The target is a YCII-related domain-containing protein from Janthinobacterium sp. AD80, and the starting design is an 87-residue minibinder.

Target sequence: MNDYIIFMHDDTETPVDVATPAWDSYFAMLRASGRFCGGSSIDAGVCVHRSGQAREVTPHLSGYIRVQAESIDDAKRLLIGNPVLNAGGTLEIRELPQD

Starting design: QSPLDEAKEFLKEEIEKMEDKVFAAQLKGIIAYIDKGKSETKLEDAKRMVENAIEIMTDEDSEAIKEALEALKEALEEAIEEVKKNN

A model of the two together, with the target as the first chain:
């Protein structure tokens, strides 16, 4: 069982509001799977660098979820019902190393 | 029974045979979403969920599940057209 972070991007073809029945249904699906490990919206931020010449804040991130899955292909199944995916937005799956 | 109700029952029967519990849970979630309401917007969302499920499937997934999802997609298209005619 591996740990994944899934970033939701803001490139949807149609607007996605955060407090909709679609989100309630999606989180219900995730909880029923037993694989949901939390999530949050992502808002404004800053970058800090010791010399003051920091990179720009990573653009296009609107939120994330964390899930457990056997593989990236298994993790993709947990995107079914995601309102960002339904609206044509990008979902970015990255494995979080354990240990 | 409507074509949508028939397609949902077909999918439910095939879900009961699945060994992949994560995929089964997500597919049950689509059915539950449809059961909550049948506005044009909700039916369009459900159709997109079904399309995404088909796209995520691999050669290891059951052909019967694919057939059930395709039937559900077609039934959703009909239901959307019925809602549009009544507006």
């Amino acid at each position: 069982m591996n740990d994944y972070i899934i970033f939701m991007h803001d490139d949807t073809e149609t607007p996605v509001d955060v407090a909709t029945p679609a989100w309630d249904s999606y989180f219900a699906m995730l909880r029923a799977s037993g694989r949901f490990c939390g999530g949050s919206s992502i808002d404004a931020g800053v970058c800090v660098h010791r010399s003051g010449q920091a990179r720009e804040v990573t653009p296009h991130l609107s939120g994330y979820i964390r899930v457990q899955a056997e593989s990236i292909d298994d993790a993709k199944r947990l995107l079914i019902g995601n309102p960002v995916l339904n609206a044509g937005g990008t979902l970015e799956i990255r494995e979080l190393p354990q240990d | 029974q409507s074509p949508l109700d028939e397609a949902k029952e077909f999918l439910k029967e095939e879900i009961e045979k699945m060994e992949d519990k994560v995929f089964a849970a997500q597919l049950k979630g689509i059915i539950a979403y449809i059961d909550k309401g049948k506005s044009e917007t909700k039916l369009e969302d459900a159709k997109r969920m079904v399309e995404n499920a088909i796209e995520i499937m691999t050669d290891e997934d059951s052909e019967a599940i694919k057939e059930a999802l395709e039937a559900l997609k077609e039934a959703l298209e009909e239901a959307i057209e019925e809602v549009k005619k009544n507006n």

The binder sits on the target through its second and third helices. Its F23, Q26, I30 and A53 gather around target I80, while D20 and D61, both in loops, form salt bridges with target R77. Binder Y33 and K36 meet target S25, and R48 and N52 hydrogen-bond to target N86.

All structures and binding effects here are computed, and would need testing in the lab. Each mutant carries replacements in the binder and is compared with the parent sequence, the best design up to that point.

What happens with V22Y and F23Y?

Result: The mutant is predicted to bind far more weakly, with no reliable placement on the target. In the parent, V22 rests against target R35 and L78, and F23 against target R77 and I80. A bulky ring at 22 or an added hydroxyl at 23 may fit poorly.

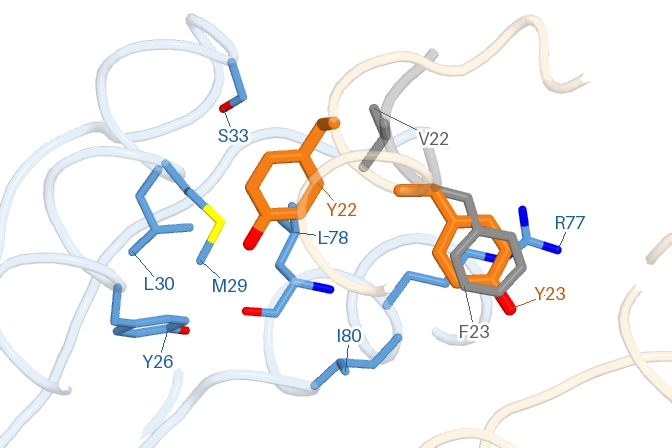
V22Y and F23Y near target R77, L78 and I80, with old side chains gray, new ones orange and target residues blue. Throughout, dashed lines are the polar contacts of just the one model drawn; a bond that most other predictions lack is treated as absent in the text.

How do F23D, Q26M, Y33N and N52F fare?

Result: Predicted binding is tighter, and this mutant becomes the parent. D23 adds a salt bridge to target R77. M26 loses glutamine's hydrogen bond but still lies against target M29, L78 and I80. F52 gives up a hydrogen bond to target N86 and covers target L79, I80 and L85. Matching hydrophobic side chains to this greasy surface plausibly outweighs those losses, and N33's loss of contact with target A22 and S25.

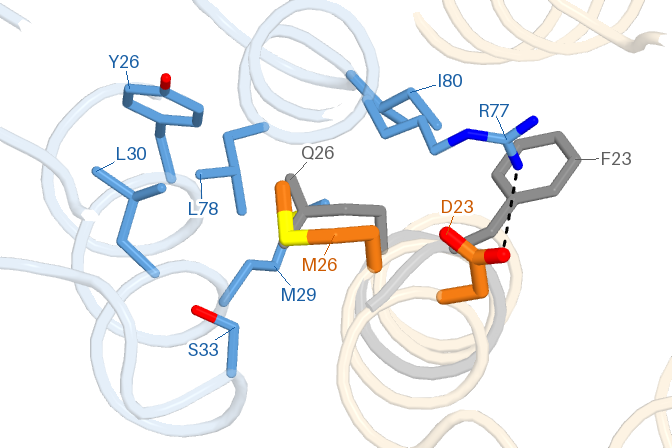
Q26M and F23D beside target M29, R77, L78 and I80.

What about I30T, F52L and D61G?

Result: Binding is expected to be much weaker, and no convincing pose emerges. The replacements shrink two side chains that cover target I80 and remove a salt bridge to target R77. Any of these could matter.

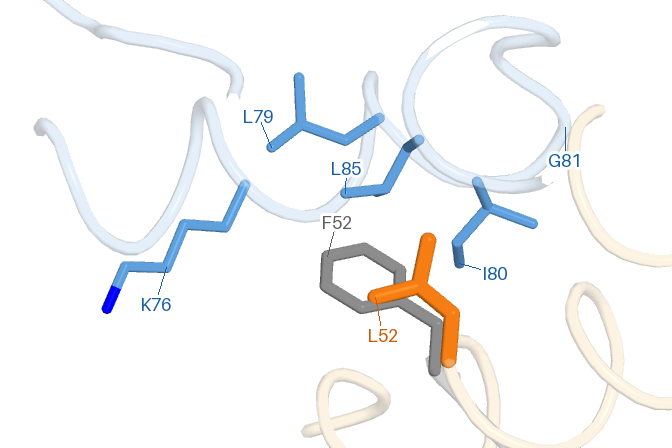
F52L near target L79, I80 and L85.

What do V22D and F52E do?

Result: This mutant is predicted to bind far more weakly and has no dependable pose. Aspartate might seem a match for target R35, which V22 touches, but glutamate at 52 would put a charge on the hydrophobic patch that phenylalanine covers, a likely cost.

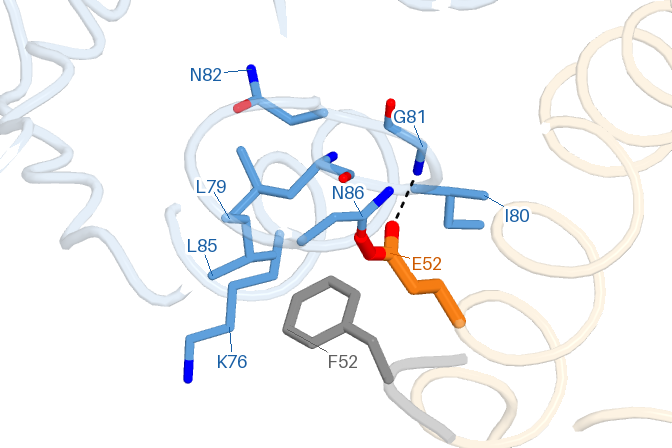
F52E beside target L79, I80 and L85.

And R48E, M49Y and I56V, all on the third helix?

Result: Predicted binding drops sharply, leaving the placement uncertain. R48E reverses a charge beside target N86, M49Y puts a rigid ring where a flexible chain meets target M29 and G81, and I56V trims a side chain facing target K76, R77 and I80. Their effects cannot be separated here.

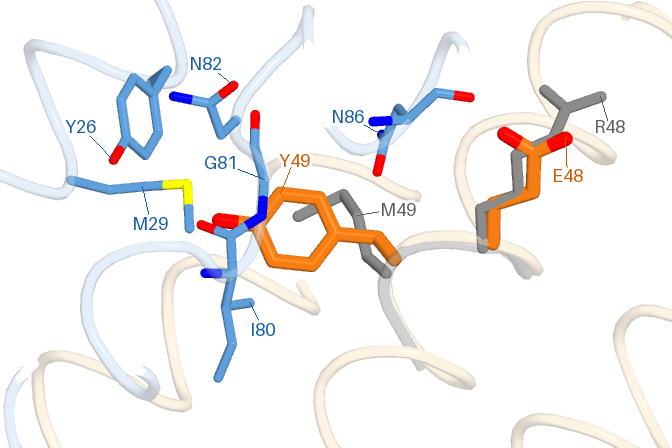
M49Y and R48E near target M29, G81 and N86.

How does a mutant with M26F, L27I, M49F and F52E behave?

Result: It is predicted to bind much more weakly, without a credible pose. L27 only grazes target I80, but both methionines press on target M29, where rings may be awkward. Glutamate again replaces the hydrophobic ring at 52.

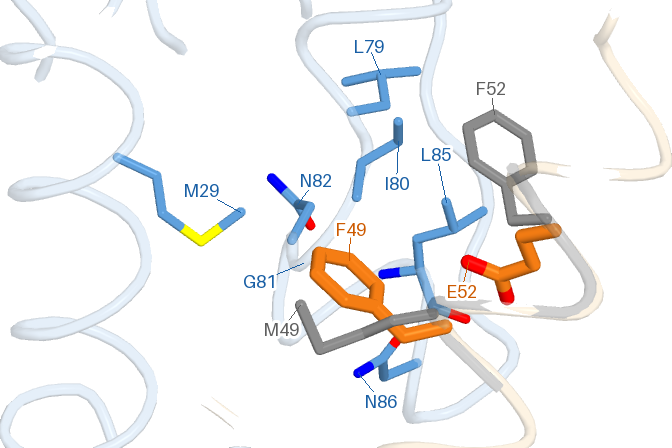
M49F and F52E near target M29, I80 and L85.

What follows from D23G, I30L, D45E and I56M?

Result: The prediction is weaker binding. G23 cannot form a salt bridge with target R77, and binder D61 loses its own, although D20 gains one. Neither L30 nor M56 keeps isoleucine's packing on target I80, which may contribute. Position 45 stays marginal.

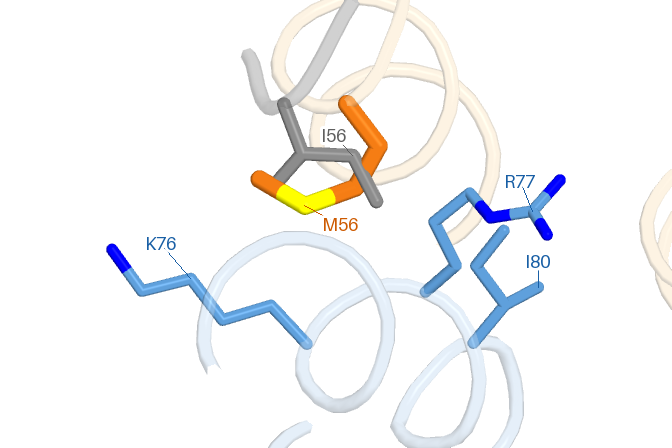
I56M beside target K76, R77 and I80.

What is the effect of V22I and K36H?

Result: The mutant is predicted to bind far more weakly. I22 still touches target R35, whereas H36 loses lysine's hydrogen bond to target S25, perhaps for lack of reach. That alone hardly explains so large a drop.

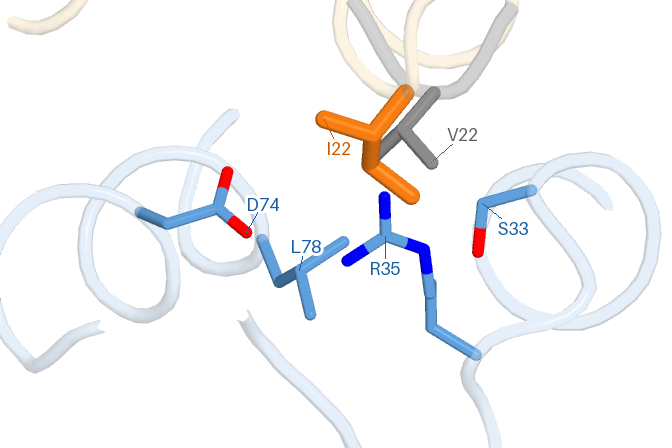
V22I near target S33, R35 and L78.

How about I30R and I56D?

Result: Much weaker binding is predicted, with no trustworthy pose. Both isoleucines lie against target I80. Burying charges there is probably costly, even with the target's positive K76 and R77 near position 56.

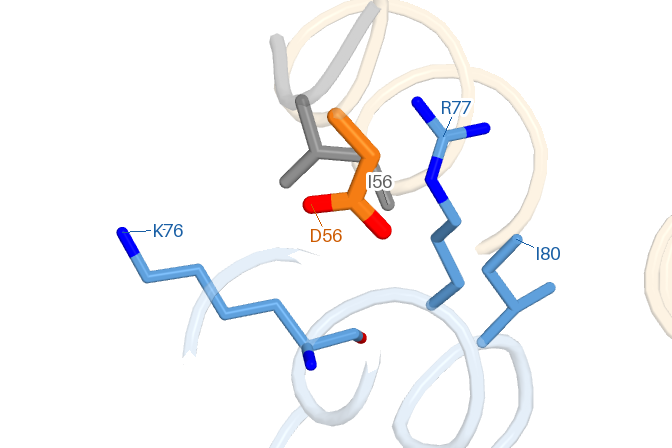
I56D beside target K76, R77 and I80.

What do R48H and I56V change?

Result: This mutant is predicted to bind more tightly and takes over as parent. V56 keeps isoleucine's contacts with target K76, R77 and I80, while H48 only brushes target N86. Binder V22 now touches target R77, whose salt bridge with D61 gives way to one with D20. The contacts offer no clear reason for the gain, but valine at 56 is evidently tolerated.

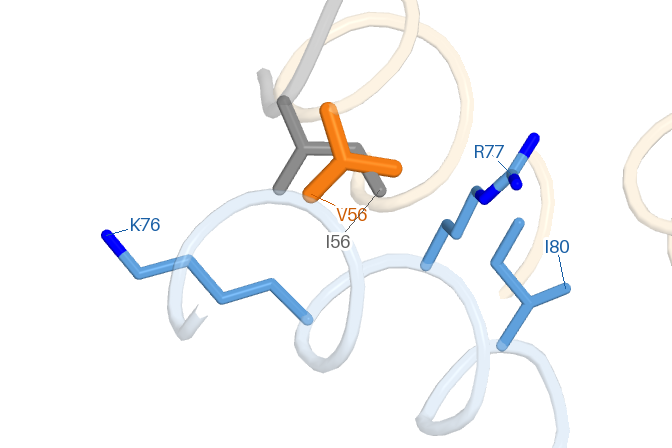
I56V beside target K76, R77 and I80.

What comes of D23F, K42M and T58I?

Result: Tighter binding is predicted, and these replacements are carried forward. The restored F23 trades a salt bridge for packing on both target R77 and I80, while binder D61 pairs with that arginine again. With loop residues supplying the charge, position 23 may be better spent on a hydrophobic ring. M42 makes no lasting contact, and I58 just grazes target R77.

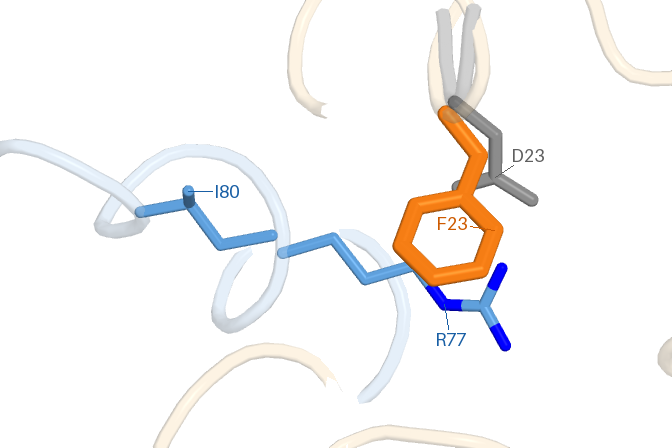
D23F beside target R77 and I80.

How do A25L, H48S and V56Y turn out?

Result: The mutant is predicted to bind far more weakly. L25 reaches target M29 as well as A32 and S33, but S48 loses a hydrogen bond to the backbone of target N86, and Y56 loses hold of target R77. Binder M26 and M49 slip off target M29, suggesting that the added bulk disturbs the fit.

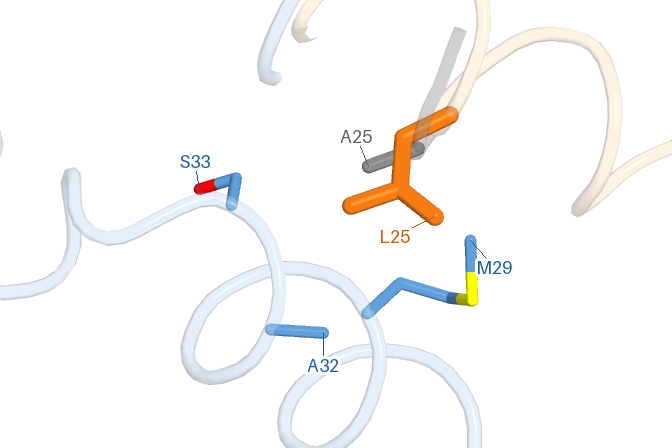
A25L near target M29, A32 and S33.

What happens with Q1S, A32D, N33Y and K38Q?

Result: This one is predicted to bind more tightly and is the new parent. Unlike asparagine, Y33 lies across target P21, A22 and S25. Nearby, binder K36, T41 and M42 gain contacts with target P21, D17 and T20, respectively. The ring is the likeliest contributor, since the other replacements make no steady contact, but it is not tested alone.

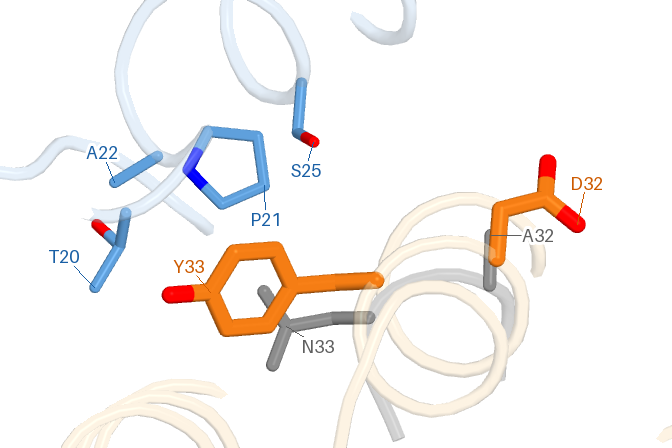
N33Y and A32D near target P21, A22 and S25.

What about D20N, F23Y, A25R and F52R?

Result: Predicted binding is much weaker. Neutral N20 loses the salt bridge to target R77, R25 scarcely reaches target A32 and S33, and R52 loses target L79 while bringing charge to a hydrophobic patch. Y23 keeps phenylalanine's contacts, so these reveal no specific cost of its hydroxyl.

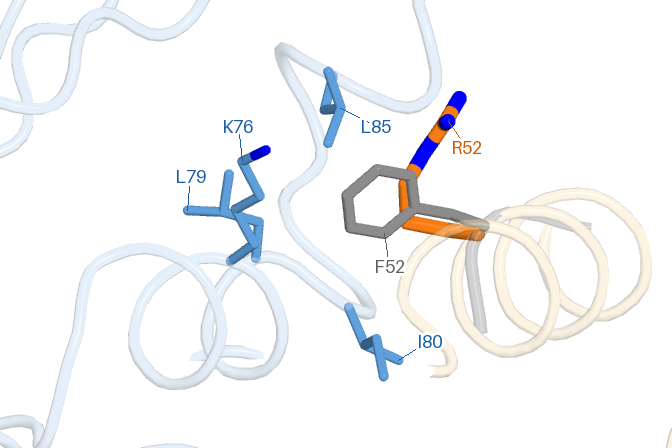
F52R beside target L79, I80 and L85.

How do G29I, I30V, H48Y and V56N fare?

Result: The mutant is expected to bind far more weakly. I29 gains packing on target Y26 and M29, but the shorter V30 barely reaches target I80. Y48 exchanges its hydrogen bond to target N86 for contact with target L85, and polar N56 shifts from target R77 to K76. The new contacts apparently fail to repay the losses.

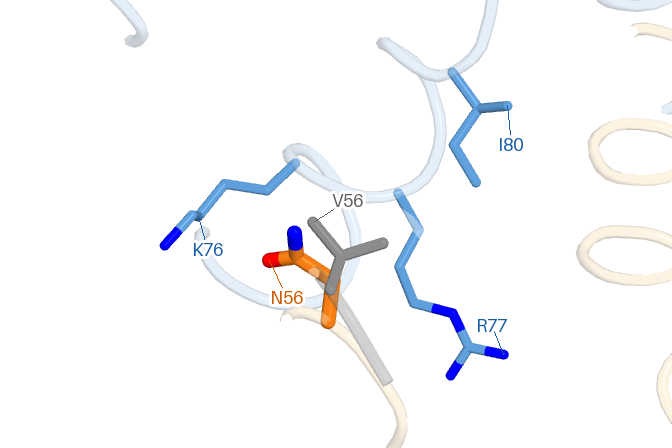
V56N beside target K76, R77 and I80.

What do M26K, I30L, A53V and I58V do?

Result: Binding is predicted to weaken greatly. K26 hydrogen-bonds to the backbone of target R77 but loses target L30 and L78, and its charge probably suits this nonpolar area poorly. Binder L30 again misses target I80, suggesting that isoleucine's shape matters. V53 and V58 keep their predecessors' contacts.

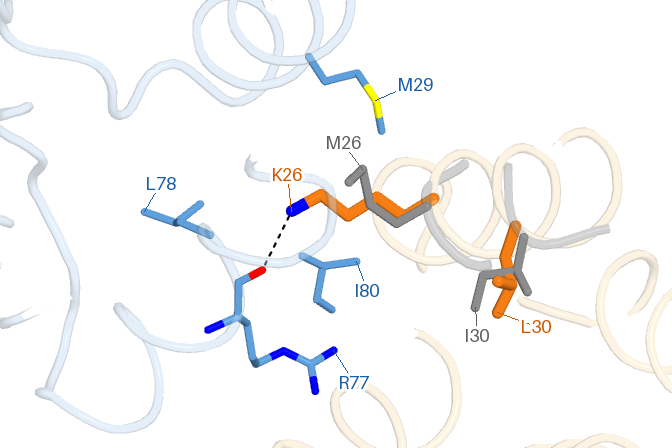
M26K and I30L near target M29, R77, L78 and I80.

And F23Y, L27W, I30D and K36E?

Result: The mutant is predicted to bind much more weakly and finds no reliable pose. A hydroxyl, a large ring and a negative charge all arrive around target I80, while the lysine that meets target P21 and S25 becomes an acid. Any could be responsible.

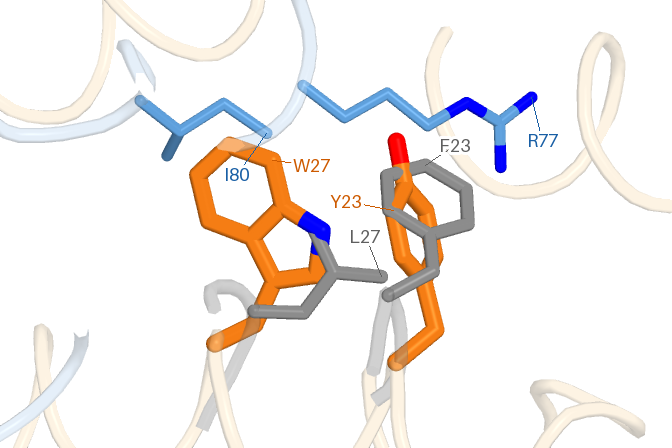
F23Y and L27W near target R77 and I80.

What is the effect of D20G, Y33F and A53R?

Result: Far weaker binding is predicted. G20 loses the salt bridge to target R77, and F33 leaves target P21 and only skims A22 and S25. R53 still touches target I80, but binder F23 no longer does, perhaps displaced by the larger side chain.

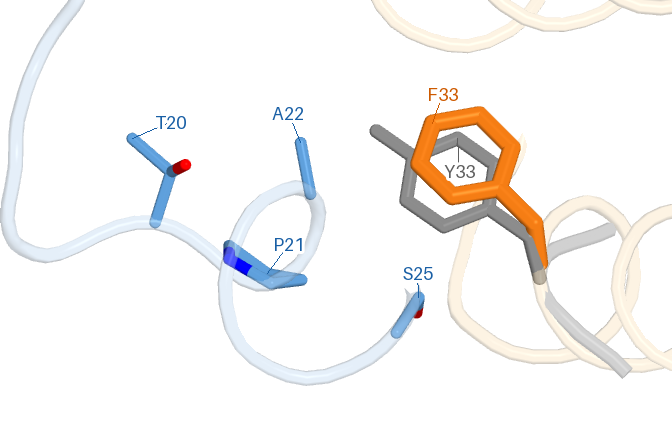
Y33F beside target P21, A22 and S25.

The best design overall is the parent established by Q1S, A32D, N33Y and K38Q. It also carries Q26M, K42M, R48H, N52F, I56V and T58I, with F23 and Y33 back as they began. It is predicted to bind far more tightly than the starting design, with a confidently modelled interface.

Final design: SSPLDEAKEFLKEEIEKMEDKVFAAMLKGIIDYIDKGQSETMLEDAKHMVEFAIEVMIDEDSEAIKEALEALKEALEEAIEEVKKNN

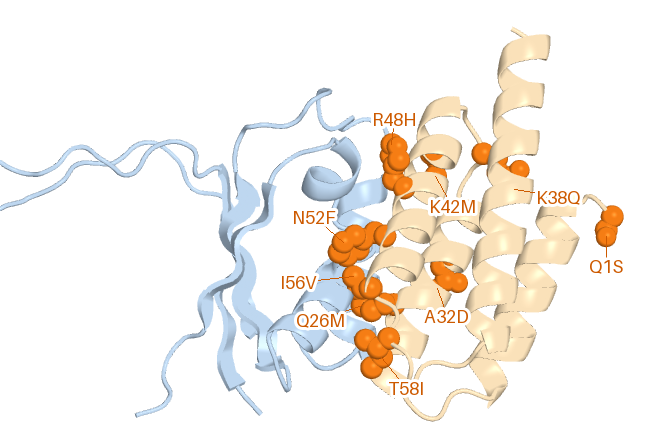
The final complex, with the target pale blue, the binder pale orange and side chains that differ from the start as orange spheres.

The predictions favor a hydrophobic cover over target I80 and its neighbours: phenylalanine at binder positions 23 and 52, methionine at 26 and 49, isoleucine at 30 and a small alanine at 53. Beside target R77 they favor valine at 56 and aspartates at 20 and 61. At the edges, Y33 and K36 suit the target's P21 to S25 stretch, H48 hydrogen-bonds to target N86, and compact V22 and A25 fit against target A32, S33 and R35.

Because replacements come in groups, these preferences are inferences. The changes to avoid appear to be charges at 26, 30, 52, 53 or 56, extra bulk at 22, 25 or 49, tyrosine at 23, and any departure from I30 or K36.